Biochemist: The target is the acyl carrier protein from Caulobacterales.

Target sequence: MAQMIPSDDELFDVISKEALIDRATLTREANLEDLGIASLDVISVLFEVEERYGIVVEAEELSDCKTLGELMDKLKDRAQAAASV

Starting binder: SPSSEEREEIRRELREVLAEIMDFVIRETKDPKAVSIVRRLQEKLPSHRRSLRSILYALRLVLKEDPDLRDELADRVKEARDLYDRLNQ

Here is the predicted structure of the unmutated complex.
Amino acid sequence: MAQMIPSDDELFDVISKEALIDRATLTREANLEDLGIASLDVISVLFEVEERYGIVVEAEELSDCKTLGELMDKLKDRAQAAASV
Amino acid sequence: SPSSEEREEIRRELREVLAEIMDFVIRETKDPKAVSIVRRLQEKLPSHRRSLRSILYALRLVLKEDPDLRDELADRVKEARDLYDRLNQ
Repeated sequence: MAQMIPSDDELFDVISKEALIDRATLTREANLEDLGIASLDVISVLFEVEERYGIVVEAEELSDCKTLGELMDKLKDRAQAAASV
Repeated sequence: SPSSEEREEIRRELREVLAEIMDFVIRETKDPKAVSIVRRLQEKLPSHRRSLRSILYALRLVLKEDPDLRDELADRVKEARDLYDRLNQ
């Protein structure tokens, strides 16, 4: 666990690489349904985030997110909680 | 309700069944994304950082994308589900 809390830019990089989505289309306001991230790609993102930041998030916990920013905030909040332990 | 020792044996059996499913998927799938995901699951299975529920969930998603493979592994997946349910009564 080399880093404790990822930045927006770091999360955009992970999502772009794991889901094969053009980095330029990734904004906090982007609608997740419009981005069309495949279910398997979500799993890949969560595994990479776990490996880099020590964050363990289940895919079901993201089901109520509508924008990419909401998803990223959940990941950051979990990272913050883990860092406080 | 299983005892602590029975729970440990059920976990061991569940890990064995999950490992067999993972090996089969890696050998038989035509989807490189599935291979990538399942290899990461193989690394997480012995650690305990990610729950067995999470691992089973990810495997079910992989199989959802490949109905022929899902059908071939149906008995193994059922065995894994039954073991998981016993663990979490």

Structural biologist: The structures and binding effects here are all computed, so they are plausible estimates rather than measurements.

Biochemist: Would you keep the R40E variant or drop it?

Structural biologist: Drop it; predicted binding suffers. Arg40, on the binder's second helix, forms salt bridges with the target's Glu18, Glu48 and Glu51, hydrogen-bonds to the Ser44 backbone and rests on Phe47. With glutamate, no reliable complex emerges, probably because this acidic patch repels it.

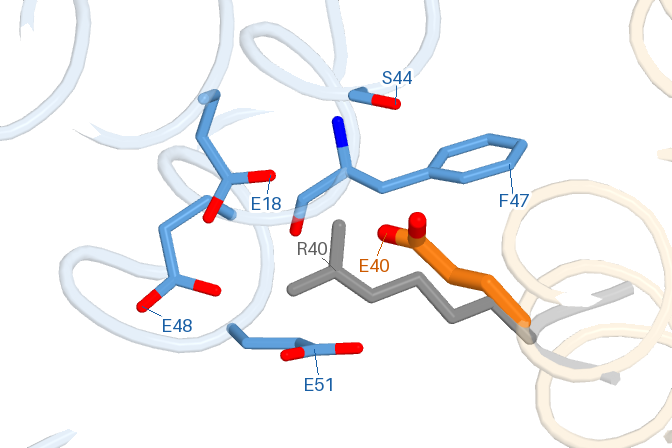
R40E overlaid on the earlier pose near target Glu18, Glu48 and Glu51, with the old side chain gray, the new orange and target residues blue. Only one of the repeated predictions is pictured each time, with dashes for its possible hydrogen bonds; only those that persist from model to model count as bonds in the text.

Biochemist: What's the verdict on R40K, E43A and V62I together?

Structural biologist: Unfavourable, with weaker predicted binding and no dependable pose. Lysine preserves the charge, and alanine removes a likely repulsion from the target's Glu51, while binder Val62 only grazed target Leu40. Arginine's broader hydrogen-bonding reach may matter, but these mutations can't be separated.

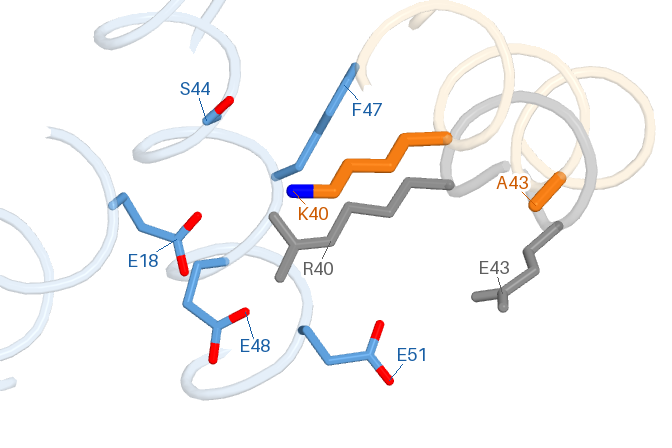
R40K and E43A beside target Glu18, Phe47, Glu48 and Glu51.

Biochemist: Could A58I boost affinity for the target?

Structural biologist: Yes, the model favours it. Ala58, on the binder's third helix, scarcely reaches the target's Ile43 and Phe47. Isoleucine nestles against both and Ala59, presumably filling a hydrophobic gap. Binder Ser54 gains a hydrogen bond to that alanine's backbone, though Arg40 loses target Glu18. This becomes the current lead.

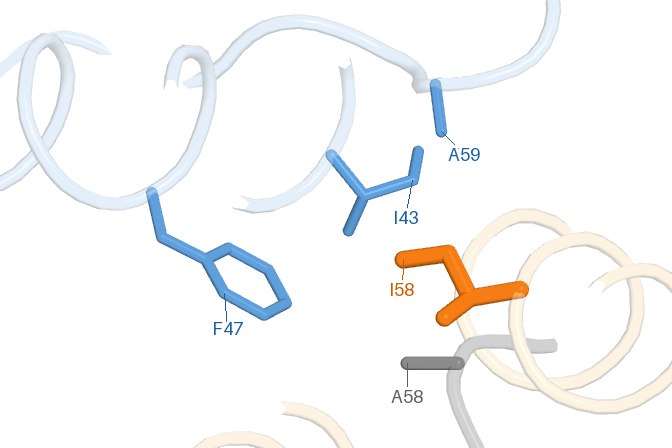
A58I with target Ile43, Phe47 and Ala59.

Biochemist: Would adding E65K loosen the binder's grip?

Structural biologist: No, its predicted grip stays about the same. Either side chain merely brushes the target's Leu40, so charge seems unimportant here. Binder Ser54 loses its new hydrogen bond, and the current lead stands.

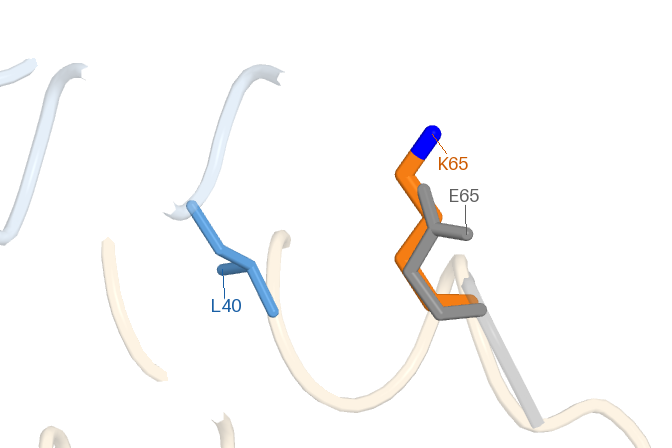
E65K near target Leu40.

Biochemist: Would you keep a variant with R50P, R53L and Y57F?

Structural biologist: Drop it; computed binding suffers badly, with no credible pose. Arg50, in a binder loop, touches the target's Phe47, pairs with Glu50 and hydrogen-bonds to the Val57 backbone. Binder Arg53 pairs with target Glu60, while Tyr57 lies against target Ala59 and Glu60. Removing both positive charges plausibly hurts, though proline could also distort the loop.

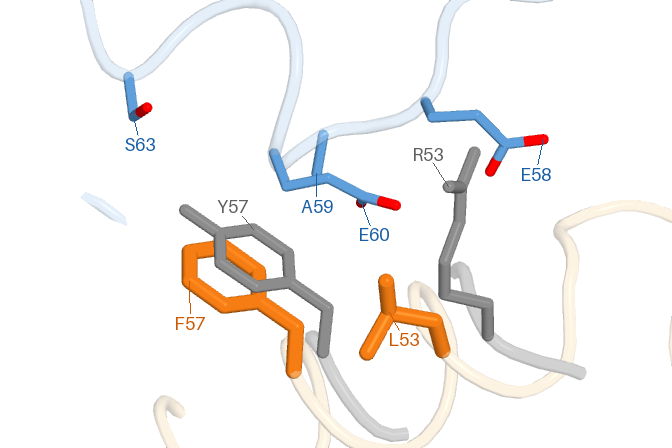
Y57F and R53L near target Glu58, Ala59, Glu60 and Ser63.

Biochemist: How do you judge R11E, V35L and R53K?

Structural biologist: Favourably: predicted binding improves, and all three join the current lead. Lys53 retains arginine's packing and salt bridge with the target's Glu60. Binder positions 11 and 35 make no lasting target contact before or after, so the contacts don't explain the gain.

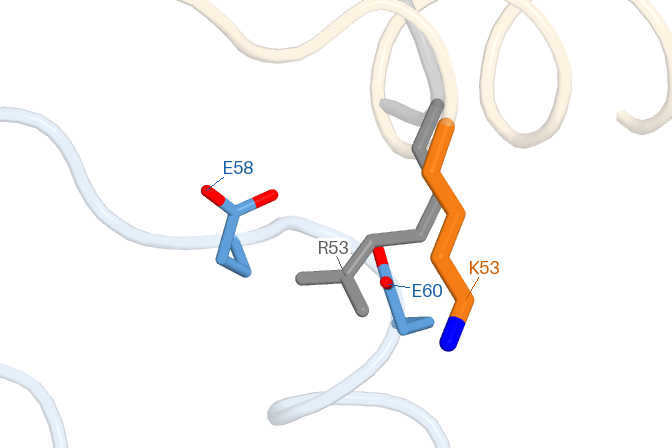
R53K with target Glu58 and Glu60.

Biochemist: Could D31E, K44A and E65V strengthen binding?

Structural biologist: No, they likely reduce it. The binder's Lys44 lies against target Phe47 and pairs with Glu51; alanine does neither. Binder position 31 loses a faint touch on target Leu40, which position 65 still contacts as valine. The missing lysine is my suspect, but it isn't isolated.

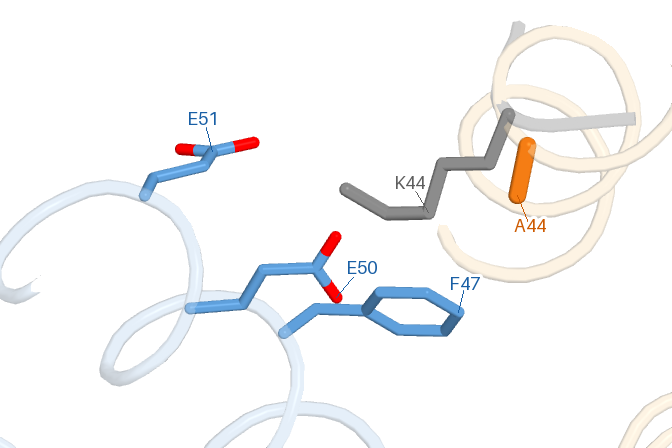
K44A near target Phe47, Glu50 and Glu51.

Biochemist: If the L41A variant were made, would it lose grip?

Structural biologist: Yes, its modelled grip loosens. Both side chains only skim the target's Phe47, but binder Arg50 loses its bonds to target Glu50 and Val57, and Lys33 comes off target Leu40. Despite a new hydrogen bond from binder Ser54 to target Glu58, leucine seems useful for holding other contacts in place.

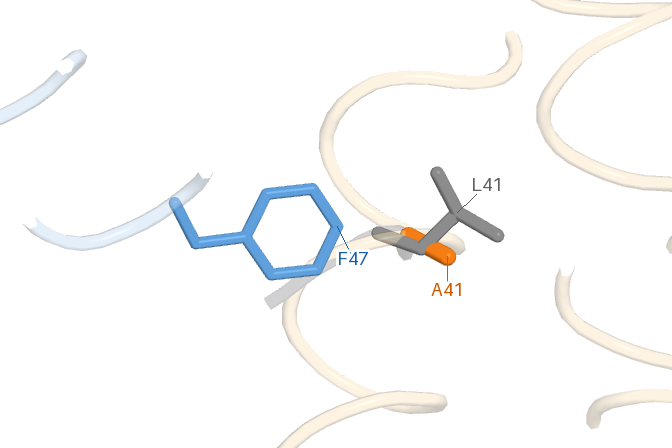
L41A beside target Phe47.

Biochemist: Keep or drop I37V with Q42R?

Structural biologist: Keep them in the current lead; predicted binding improves. On the binder's second helix, Val37 retains the target's Ile43 and Phe47 but gives up Leu40, which binder Val62 now contacts. Lys44 leaves target Phe47, and position 42 has no stable target contact either way. The smaller valine may let the helices settle better, though neither mutation is tested alone.

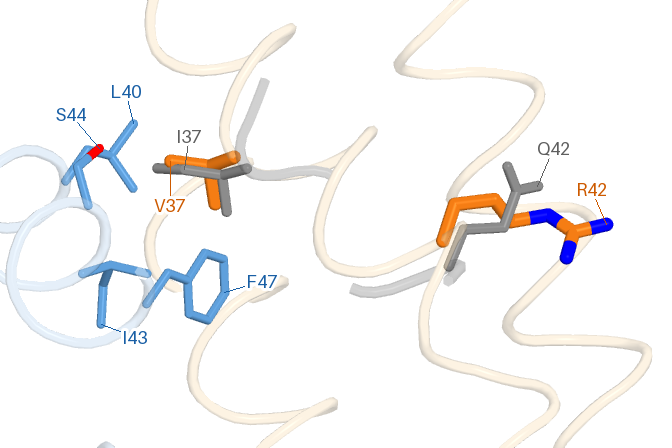
I37V and Q42R with target Leu40, Ile43 and Phe47.

Biochemist: What's the verdict on K33R plus V62I?

Structural biologist: Very unfavourable, with much weaker computed binding. Binder Lys33 touches the target's Leu40, pairs with Asp41 and hydrogen-bonds to Ser44 and the Glu18 backbone. Arginine keeps the packing and salt bridge but loses those hydrogen bonds, although binder Arg40 regains Glu18. Position 62 still meets target Leu40. Arginine may fit poorly, but isoleucine could share the blame.

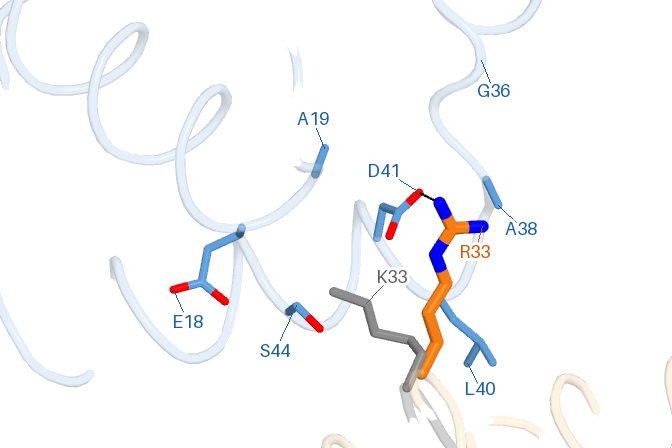
K33R among target Glu18, Leu40, Asp41 and Ser44.

Biochemist: Could K44F raise affinity?

Structural biologist: No, it's predicted to lower it. The binder trades packing and a salt bridge with the target's Glu51 for contact with Phe47, and Arg40 gains a hydrogen bond to that residue's backbone. The charge pair is apparently worth more.

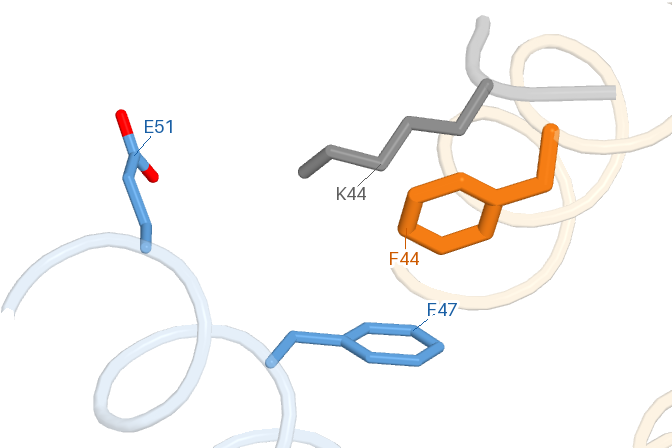
K44F with target Phe47 and Glu51.

Biochemist: Would K30E cost the binder any grip?

Structural biologist: No, the expected grip is essentially unchanged. Neither residue at this binder loop position engages the target consistently, which probably explains the tolerance. The current lead keeps lysine.

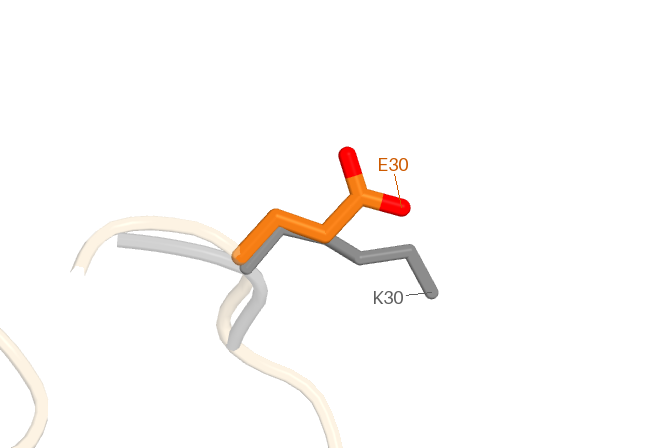
K30E, with no target residue close enough to draw.

Biochemist: Would you keep K44F combined with P46R and E79A?

Structural biologist: Drop it; modelled binding suffers. Binder Phe44 again exchanges the target's Glu51 for Phe47. Positions 46 and 79 form no persistent target contacts to compensate.

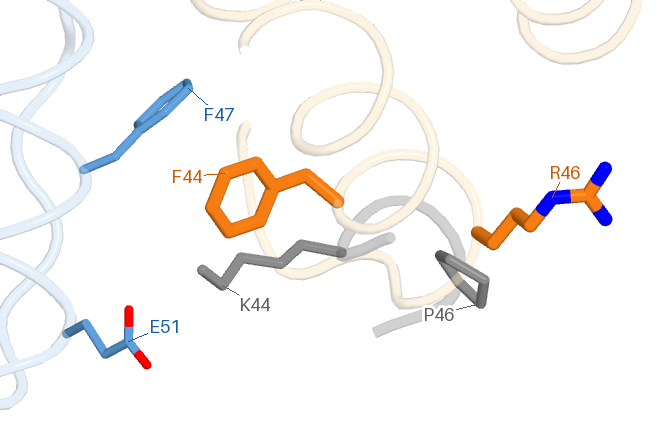
K44F and P46R near target Phe47 and Glu51.

Biochemist: And the verdict on S4P with K44F?

Structural biologist: Unfavourable, with weaker predicted binding. Position 4, on the binder's first helix, stays off the interface. Phe44 makes the same trade, and binder Arg40 also loses its salt bridge with target Glu48.

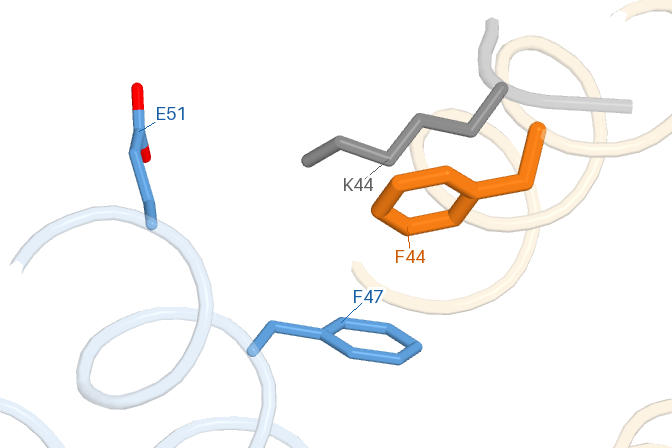
K44F beside target Phe47 and Glu51.

Biochemist: Could K30E, K44F and R50I together boost binding?

Structural biologist: No, they likely reduce it sharply. Binder position 30 remains uninvolved, and Phe44 again abandons the target's Glu51. Ile50 hardly reaches target Phe47 and loses arginine's bonds to Glu50 and the Val57 backbone, while nearby packing shifts. Since K30E alone is neutral and K44F less damaging, losing Arg50 probably deepens the fall.

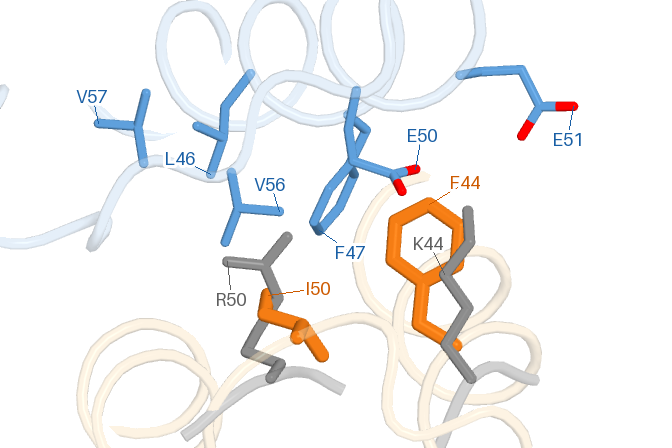
R50I and K44F with target Phe47, Glu50, Glu51 and Val57.

Biochemist: Would a variant with A34E, Y57F and L61S lose grip?

Structural biologist: Yes, its computed grip loosens. Binder Tyr57 covers the target's Ala59, Glu60 and Ser63, whereas phenylalanine just grazes Ala59. Binder Leu61 sits against target Ser39 and Ile43; serine barely reaches Ile43. Position 34 stays marginal to target Leu40. Despite some gains elsewhere, binder Val37 and Lys53 also lose packing, so reduced surface coverage is a plausible cause.

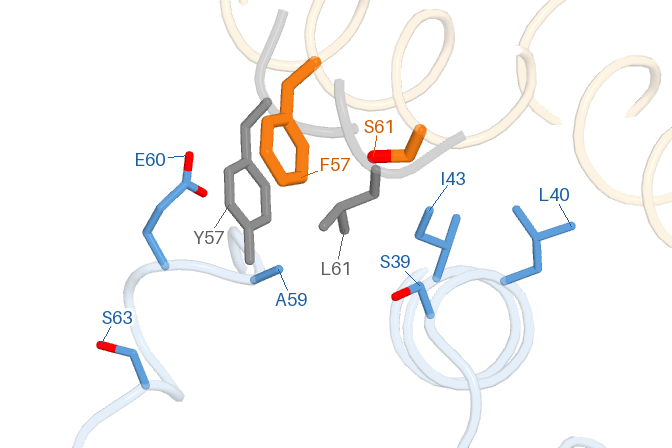
Y57F and L61S near target Ser39, Ile43, Ala59, Glu60 and Ser63.

Biochemist: Would you keep or drop K33N?

Structural biologist: Drop it; predicted binding suffers greatly. Short, neutral asparagine only brushes the target's Leu40 and Asp41, losing lysine's salt bridge and hydrogen bonds. Binder Val37 also leaves target Phe47, and Val62 leaves Leu40. Lysine's reach and charge appear to anchor this region.

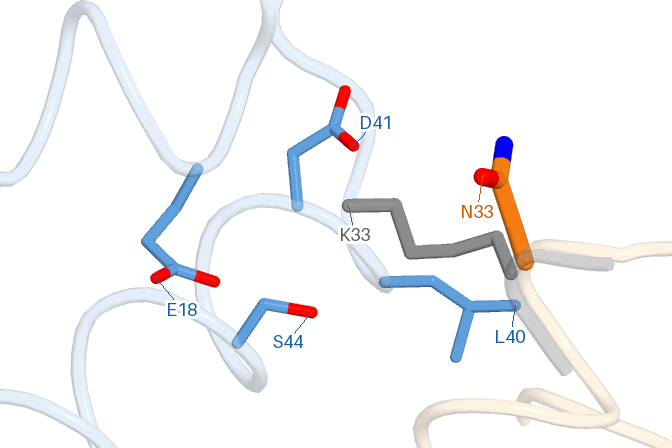
K33N near target Glu18, Leu40, Asp41 and Ser44.

Biochemist: Which design comes out best overall?

Structural biologist: The one carrying R11E, V35L, I37V, Q42R, R53K and A58I. Its predicted binding is far better than the starting binder's, with a confidently modelled interface.

Final binder: SPSSEEREEIERELREVLAEIMDFVIRETKDPKALSVVRRLREKLPSHRRSLKSILYILRLVLKEDPDLRDELADRVKEARDLYDRLNQ

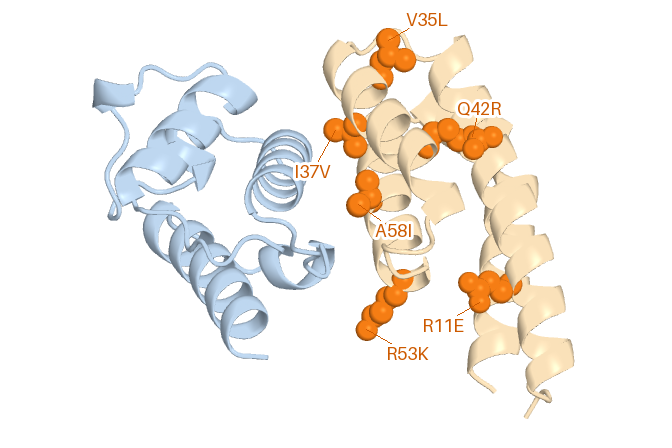
The final complex, with the target pale blue, the binder pale orange and side chains changed from the start as orange spheres.

Biochemist: So what does this target want from a binder?

Structural biologist: The predictions favour a snug hydrophobic centre ringed by positive charges. The binder's Val37, Ile58, Leu61 and Val62 cover the target's Leu40, Ile43 and Phe47, with the clearest gain coming from enlarging position 58. Leu41 seems to support them, and Tyr57 extends the surface to target Ala59, Glu60 and Ser63.

Around that centre, they favour binder Lys33 at target Asp41 and Ser44, Arg40 at Glu48 and Glu51, Lys44 at Glu51, Arg50 at Glu50 and the Val57 backbone, and lysine or arginine at position 53 facing Glu60.

They disfavour an acid at binder position 40, neutral replacements for these charged anchors, and shrinking Leu41 or probably Leu61. Even lysine–arginine swaps at 33 and 40 look risky, though both come with other mutations. Charge reversal at peripheral positions 30 and 65 makes little predicted difference.